# Substitutions at the interface of a nanobody and a Flavobacterium DUF4296 protein

The starting design was a 124-residue nanobody (VHH), modelled against a helical surface of a DUF4296 domain-containing protein from Flavobacterium.

Target sequence: MKKIFAFVVLFFAFTMNSFAQQEEVREEIALLAKSDAKEITEYLELGDTELSDFYRLFYYKHDELSKSTNEERKAVISKSVKASIEASITPDKLKKLNTNPKLFKKLTH

Starting nanobody: QVQLVESVGGLVQPGDSLRLSCAASGPTFSKLDFAWFRQVPGKEREFVSHILPSGFTFYADSVEGRFTISRDSAKRTVYLQMNTLAPEDTAAYYCAASSEFVLSIRDPDEFDSWGQGTLVTVSS

Co-folded model of the target and the binder:
Amino acid sequence: MKKIFAFVVLFFAFTMNSFAQQEEVREEIALLAKSDAKEITEYLELGDTELSDFYRLFYYKHDELSKSTNEERKAVISKSVKASIEASITPDKLKKLNTNPKLFKKLTH
Amino acid sequence: QVQLVESVGGLVQPGDSLRLSCAASGPTFSKLDFAWFRQVPGKEREFVSHILPSGFTFYADSVEGRFTISRDSAKRTVYLQMNTLAPEDTAAYYCAASSEFVLSIRDPDEFDSWGQGTLVTVSS
């Protein structure tokens, strides 16, 4: 009976540690996404709707990057995020963003 | 409560294009997330594309550059334009919607409304 109880306690401790690790990763992804969204919306002087949309885009970016195992996959993610940014803002805002290639590269990677 | 009805799919040849539509009935079209998923028998539903209320779009790697999702608030319809179709695109295609803020866009469990699906067959 002690061996069965010890197994149950070890299993429960393992599952609790796994949940804590997953929650920490999700929190980090959310923080990175919020930072990217704030940076682009402040730079381009965008509103709350765009802030929310960019948060979702950058959450997608960071979540997919965290799961990626090779540079080819990461390049596909970066291309997709860049296309989404370009399609989502007005031509004058895109022109402004292109004058800051360091920021644009940071947001897409 | 949103009702979703996909257009009729079809049988096409490799390289062909096909446009699917998803008519949405019910309140709040302009505030909903919409997505397309597809399923090959014996496999789990696979994320294809997602569109936000604002028109922001997301695509799976396998369809990026070939497929385009769009929405039309006046017609209350979501579209999937599928270009350069290949046998690997053969699947049942499902329109999905969520009234809630979706972050895990690849997860079918994040969506609370589903169409009945429409079959797209690309001959091999």

Residues are numbered sequentially along each chain, not by an antibody scheme. All three binder loops converged on target Arg56: Asp33 of CDR1 formed a salt bridge with it, Leu52 and Phe58 of CDR2 lay against it, and CDR3 added packing from Phe101 and Leu103 and a backbone hydrogen bond from Val102. Elsewhere, binder Arg106 paired with target Glu64, and the binder's framework Asp61 with target Arg73.

Nothing was measured in a laboratory; all structures and effects on binding were computed. Each round altered the parent sequence, the best design up to that point, and substitutions were discarded unless the variant improved on it.

## Round 1: F101I

Binder Phe101, in CDR3, rested against target Tyr55 and Arg56. Benchmarked against the parent sequence, the F101I variant ranked far higher for predicted binding and became the new parent. Isoleucine kept only the contact with target Arg56. The smaller side chain may have eased the fit of the loop, but the contacts alone did not explain the gain.

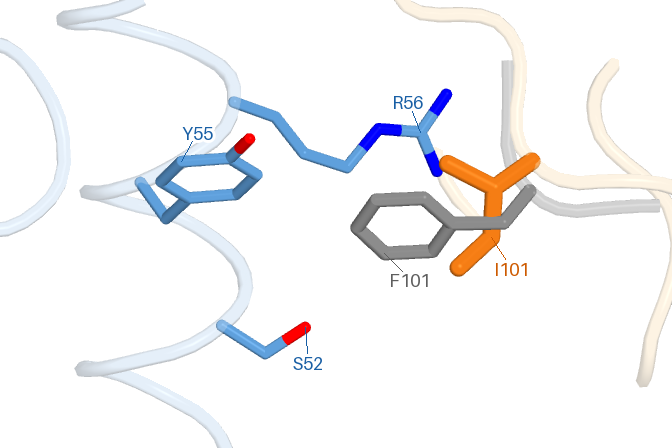
F101I beside target Ser52, Tyr55 and Arg56, with the old side chain in gray, the new one in orange and target residues in blue. Dashes in these pictures mark polar contacts in a single prediction; the description keeps to bonds found in a majority of the models.

## Round 2: L52T

Binder Leu52, in CDR2, lay against target Asp53 and Arg56. The L52T variant was predicted to be a much worse binder than the parent sequence. Threonine touched target Arg56 but no longer Asp53, and binder Val102 lost its backbone hydrogen bond to that arginine. In this background, the shorter side chain apparently loosened the centre of the interface.

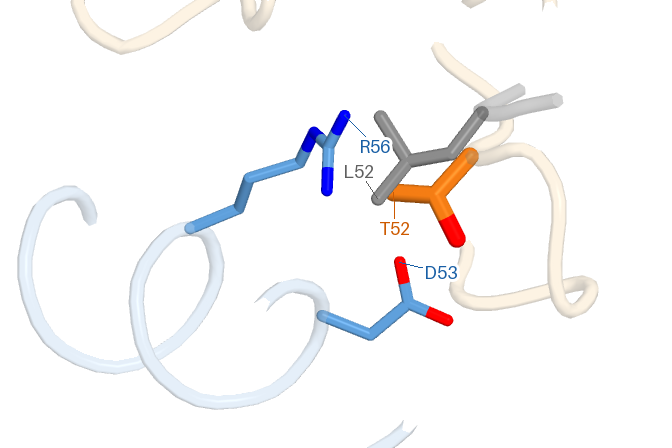
L52T with target Asp53 and Arg56.

## Round 3: S104D

Binder Ser104, in CDR3, only grazed target Asp63. The predicted effect of S104D on binding was unfavorable. The new carboxylate sat close to that of target Asp63, suggesting a repulsion that nothing in this loop offset.

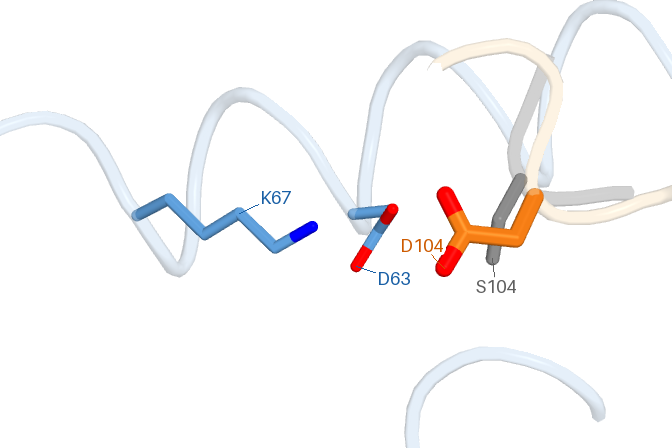
S104D with target Asp63 and Lys67.

## Round 4: P53G/F56Y/F58L/I101W

In the binder's CDR2, Pro53 brushed target Arg56, Phe56 covered target Asp53, Leu57, Ser84 and Ser88, and Phe58 met target Arg56, Leu57 and Tyr60. Binder Ile101 also touched the arginine. Against the parent sequence, P53G/F56Y/F58L/I101W ranked far lower for predicted binding. It could not be placed reliably on the target. A more flexible CDR2 or the missing ring at position 58 may have contributed, but neither was isolated here.

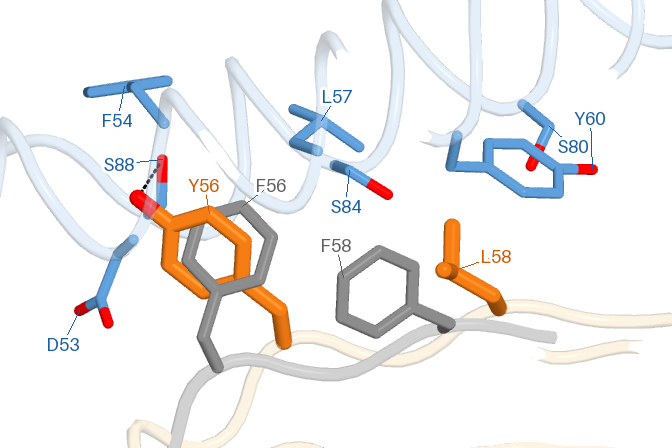
F56Y and F58L among target residues including Asp53, Leu57, Tyr60 and Ser84.

## Round 5: I101F/S104D/I105V/D109N

In the binder's CDR3, Ile101 touched target Arg56, Ser104 skimmed target Asp63, Ile105 lay on target Tyr60, and Asp109 had no consistent partner. The I101F/S104D/I105V/D109N variant was predicted to be a better binder than the parent sequence, and all four substitutions were carried forward.

The restored Phe101 regained target Tyr55, Asp104 packed against target Tyr59, and Val105 met target Arg56. Binder Asp104 was still near target Asp63, but binder Arg106 now formed a salt bridge with Asp63, which may have offset the repulsion. Because the set undid an earlier gain and included a previously unfavorable substitution, the residues probably acted together.

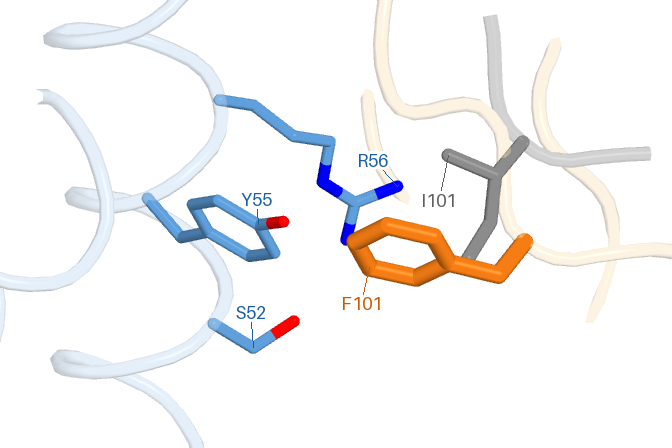
I101F with target Ser52, Tyr55 and Arg56.

## Round 6: V105P

Binder Val105 sat against target Arg56. The computed effect of V105P on binding was strongly unfavorable, and no dependable binding orientation emerged. Proline restricts the backbone and removes an amide hydrogen, so it may have distorted CDR3.

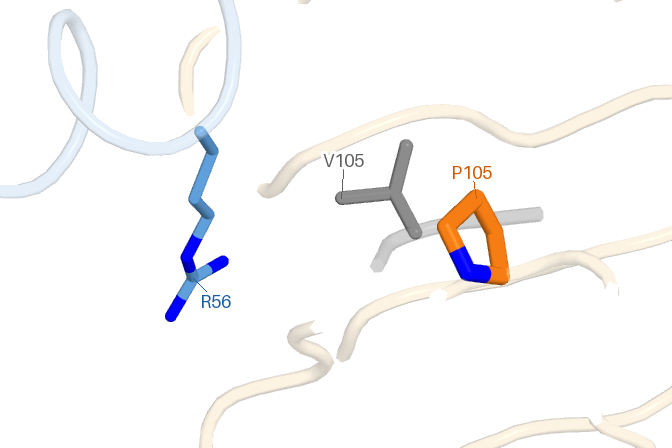
V105P with target Arg56.

## Round 7: D104S

Binder Asp104 lay against target Tyr59, near target Asp63. Compared with the parent sequence, the D104S variant ranked lower for predicted binding. Serine scarcely reached the tyrosine, and binder Arg106 lost its salt bridge to target Asp63 and lay near the like-charged target Arg73. Aspartate therefore helped in this loop, unlike in round 3, perhaps by positioning Arg106.

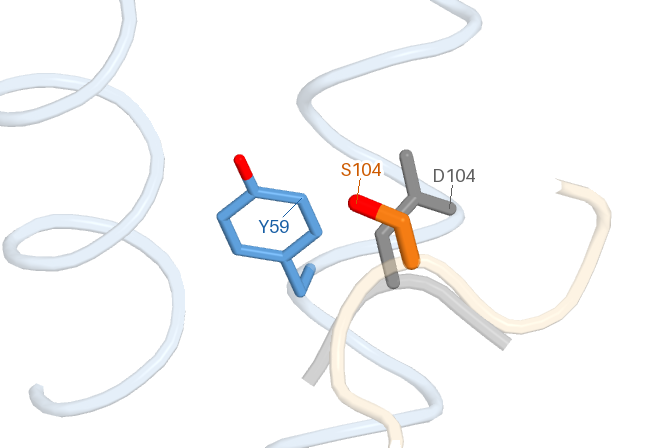
D104S with target Tyr59.

## Round 8: R106F

Binder Arg106 leaned on target Tyr60 and formed salt bridges with target Asp63 and Glu64. The R106F variant was modelled as a much worse binder than the parent sequence. Phenylalanine kept the tyrosine contact but could pair with neither acid, implying that packing alone was insufficient here.

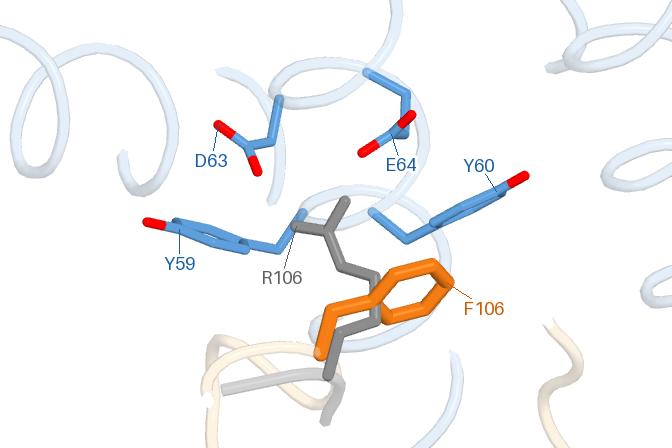
R106F with target Tyr59, Tyr60, Asp63 and Glu64.

## Round 9: F58N

The ring of binder Phe58 lay across target Arg56 and Leu57. The predicted effect of F58N on binding was strongly unfavorable. The complex was too uncertain to assign contacts, but a small polar amide would be expected to cover the leucine and the arginine's aliphatic stem poorly.

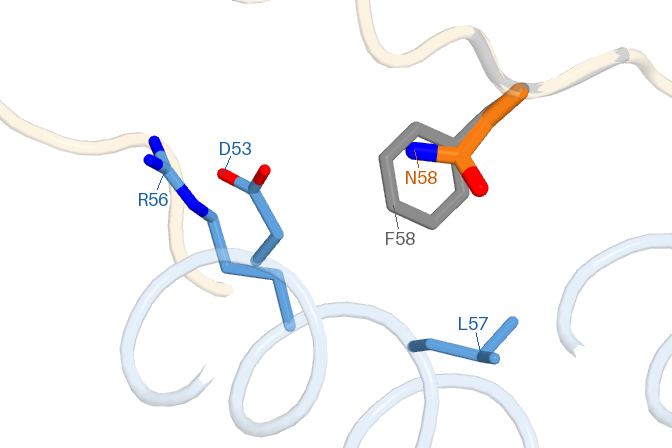
F58N laid onto the parent's pose, with target Asp53, Arg56 and Leu57.

## Round 10: L52D/F58W/F101Q/L103D

Binder Leu52, Phe58, Phe101 and Leu103 all touched target Arg56, and between them reached target Asp53, Tyr55, Leu57 and Tyr59. Benchmarked against the parent sequence, L52D/F58W/F101Q/L103D ranked far lower for predicted binding and had no well-defined position on the target. Making three hydrophobic side chains polar while enlarging a fourth probably disrupted the packing, though their effects could not be separated.

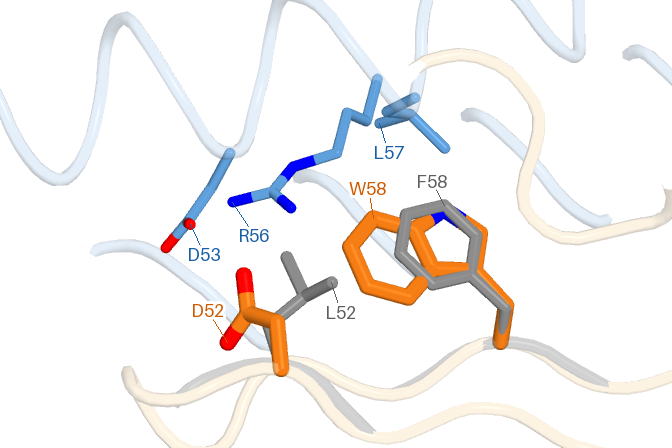
F58W and L52D laid onto the parent's pose, with target Asp53, Arg56 and Leu57.

## Round 11: S54A/T57A/D104S/V105I

Binder Ser54 hydrogen-bonded to target Asp53, binder Thr57 had no stable contact, and binder Asp104 and Val105 met target Tyr59 and Arg56, respectively. The S54A/T57A/D104S/V105I variant was predicted to bind much less well than the parent sequence.

Ala54 touched target Asp53 without the hydrogen bond, Ala57 and Ser104 made only glancing contacts, and Ile105 lay on target Tyr60. Binder Phe58 also left target Arg56. D104S had been unfavorable alone, and the missing hydroxyl at position 54 may have added to the loss.

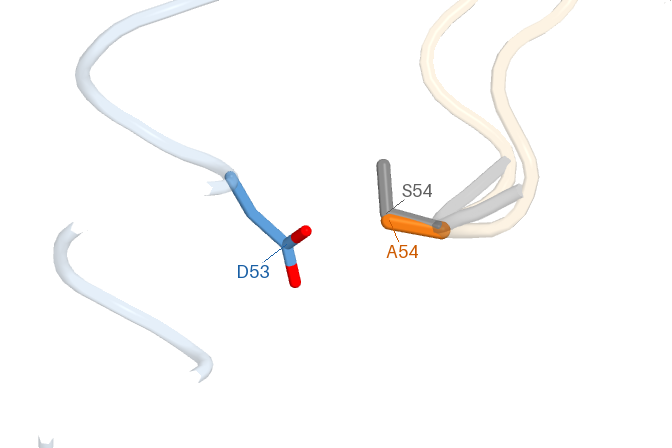
S54A with target Asp53, the parent binder laid onto the new pose.

## Round 12: F58D

Binder Phe58, which covered target Arg56 and Leu57, was changed to aspartate. The computed effect of F58D on binding was strongly unfavorable, and the variant did not dock convincingly. Any attraction to the arginine apparently failed to replace the ring's packing, and nearby target Asp53 may have repelled the acid.

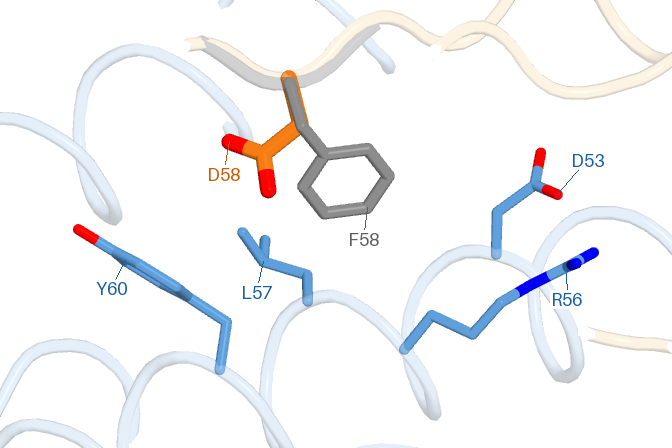
F58D laid onto the parent's pose, with target Asp53, Arg56, Leu57 and Tyr60.

## Round 13: F58L/F101W/D104I/R106H

Binder Phe58 and Phe101 both contacted target Arg56, binder Asp104 met target Tyr59, and binder Arg106 bridged target Asp63 and Glu64. Relative to the parent sequence, F58L/F101W/D104I/R106H ranked far lower for predicted binding, with no trustworthy model of the complex. Histidine, being shorter and mostly neutral, was unlikely to sustain the salt bridges, but this was only one possible cause.

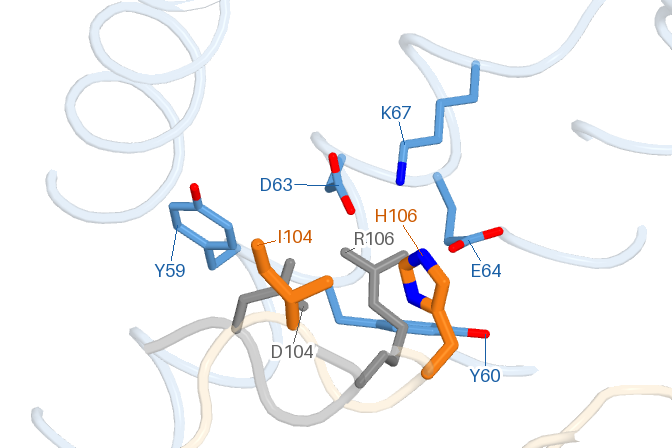
R106H and D104I with target Tyr59, Tyr60, Asp63, Glu64 and Lys67.

## Round 14: L103E

Binder Leu103 nestled among target Tyr55, Arg56 and Tyr59. The L103E variant was predicted to be a worse binder than the parent sequence. Glutamate kept both tyrosine contacts and added a hydrogen bond to target Tyr55 and a salt bridge to target Arg26. These gains may not have repaid the cost of stripping water from a charged group.

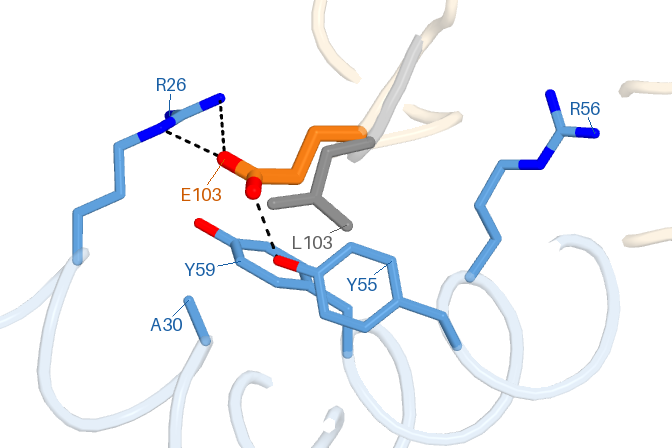
L103E with target Arg26, Ala30, Tyr55, Arg56 and Tyr59.

## Round 15: F58L

Leucine replaced binder Phe58, the partner of target Arg56 and Leu57, with no accompanying substitution. The predicted effect of F58L on binding was strongly unfavorable. Leucine made no lasting contact with the target, suggesting that the site needed the reach and flat face of the ring as well as its hydrophobicity.

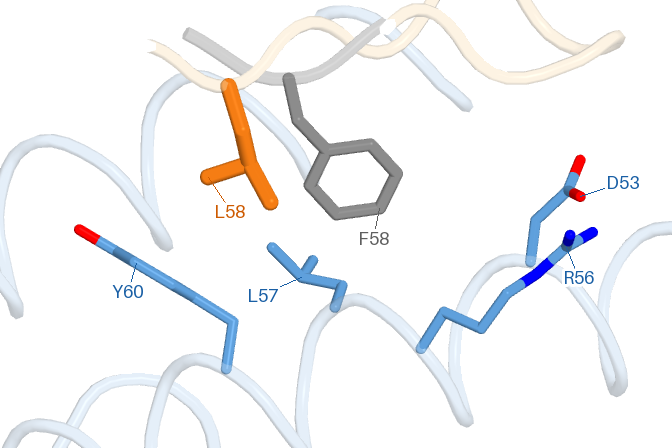
F58L with target Asp53, Arg56, Leu57 and Tyr60.

## Round 16: L52T

Binder Leu52 still rested on target Asp53 and Arg56. Benchmarked against the parent sequence, the L52T variant ranked higher for predicted binding and became the new parent. Threonine kept both contacts and added a hydrogen bond to target Asp53, while binder Phe101 gained contact with target Ser52. Unlike in round 2, the backbone hydrogen bond of binder Val102 survived. The two parents differed only in CDR3, so that loop probably determined whether the hydroxyl could reach the acid.

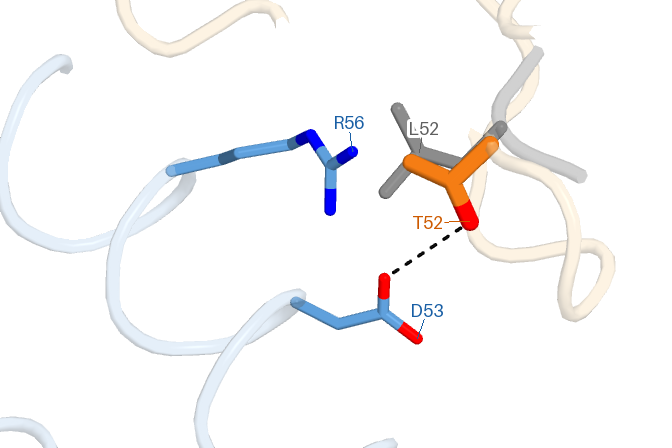
L52T with target Asp53 and Arg56.

## Round 17: L103K

Binder Leu103 now contacted target Tyr55 and Tyr59. The L103K variant was modelled as a much worse binder than the parent sequence. Lysine touched the same tyrosines, so the contacts did not explain the drop. As with glutamate, partial burial of a charge may have been costly, here perhaps compounded by nearby target Arg26 and Arg56.

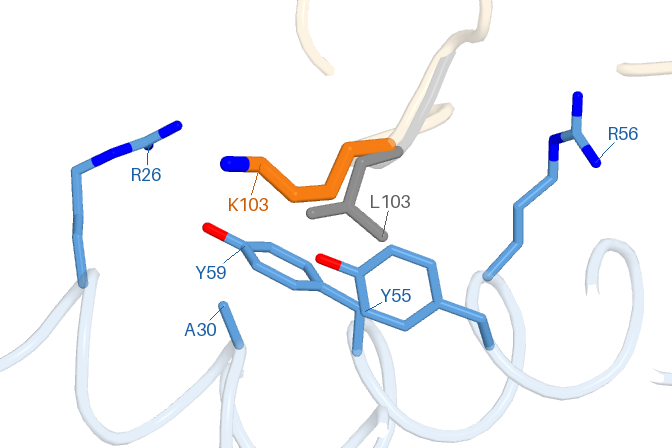
L103K with target Arg26, Ala30, Tyr55, Arg56 and Tyr59.

## Round 18: F56A/V102E/L103T/V105W

Binder Phe56 spanned target Asp53, Leu57, Ser84 and Ser88, binder Val102 and Val105 engaged target Arg56, and binder Leu103 met target Tyr55 and Tyr59. The computed effect of F56A/V102E/L103T/V105W on binding was strongly unfavorable, and its placement remained unresolved. Lost packing at positions 56 and 103, a new charge at 102 or crowding at 105 could each have contributed.

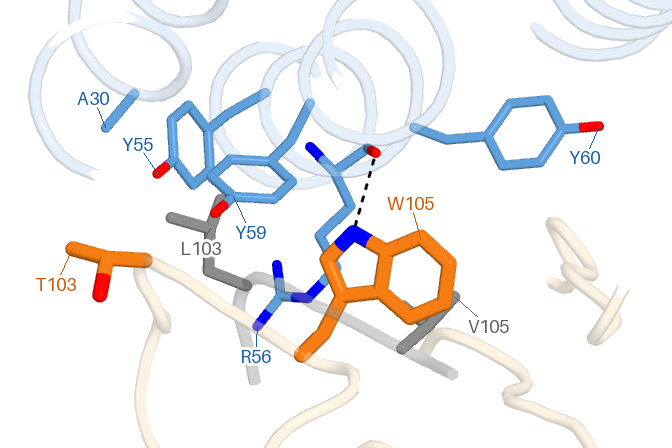
L103T and V105W with target Ala30, Tyr55, Arg56, Tyr59 and Tyr60.

## Round 19: T52F/S54P/L103R/R106E

Binder Thr52 and Ser54 hydrogen-bonded to target Asp53, binder Leu103 lay on target Tyr55 and Tyr59, and binder Arg106 paired with target Asp63 and Glu64. Against the parent sequence, T52F/S54P/L103R/R106E ranked far lower for predicted binding. The nanobody shifted, both hydrogen bonds disappeared, Arg103 kept only target Tyr59, and Glu106 sat near the like-charged target Glu64. Lost polar pairing in both loops probably outweighed the new packing by CDR2.

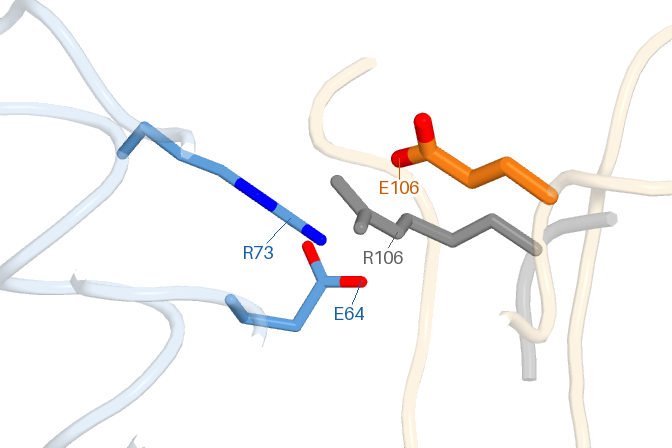
R106E with target Glu64 and Arg73, the parent binder laid onto the new pose.

## The final design and the preferences of the target

The best design came from round 16 and carried L52T/S104D/I105V/D109N relative to the start. It ranked far above the starting nanobody for predicted binding, and its interface was modelled with confidence.

Final nanobody: QVQLVESVGGLVQPGDSLRLSCAASGPTFSKLDFAWFRQVPGKEREFVSHITPSGFTFYADSVEGRFTISRDSAKRTVYLQMNTLAPEDTAAYYCAASSEFVLDVRDPNEFDSWGQGTLVTVSS

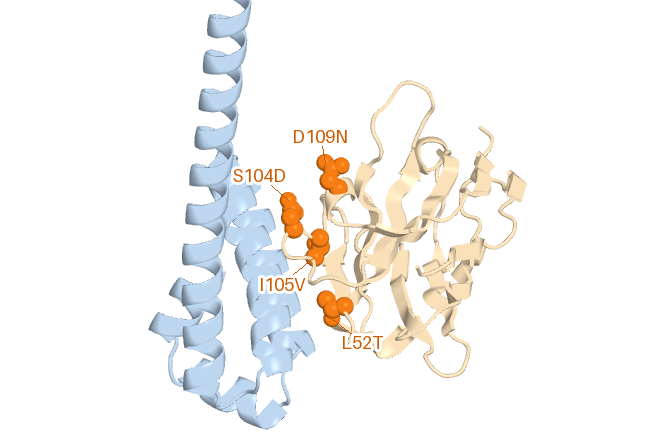
The whole final complex, with the target in pale blue, the binder in pale orange and side chains that differ from the start as orange spheres.

The predictions favored a binder that enclosed target Arg56, with a salt bridge from Asp33, a backbone hydrogen bond from Val102 and packing from Thr52, Phe58, Phe101 and Val105. The clearest preferences in the binder were phenylalanine at 58, over target Arg56 and Leu57; uncharged leucine at 103, against target Tyr55 and Tyr59; and arginine at 106, paired with target Asp63 and Glu64. Small hydroxyl side chains at binder positions 52 and 54 suited target Asp53, while binder Phe56 and Asp61 extended the interface. The roles of binder Asp33, Ser54, Phe56, Asp61 and Val102 rested on modelled contacts, since none was varied alone.

The predictions disfavored smaller, nonaromatic residues at binder position 58, either charge at 103, proline at 105 and loss of the positive charge at 106. Thr52 and Asp104 were favored only with the remodelled CDR3, so a substitution rejected in one parent may merit another test after the surrounding loops have changed.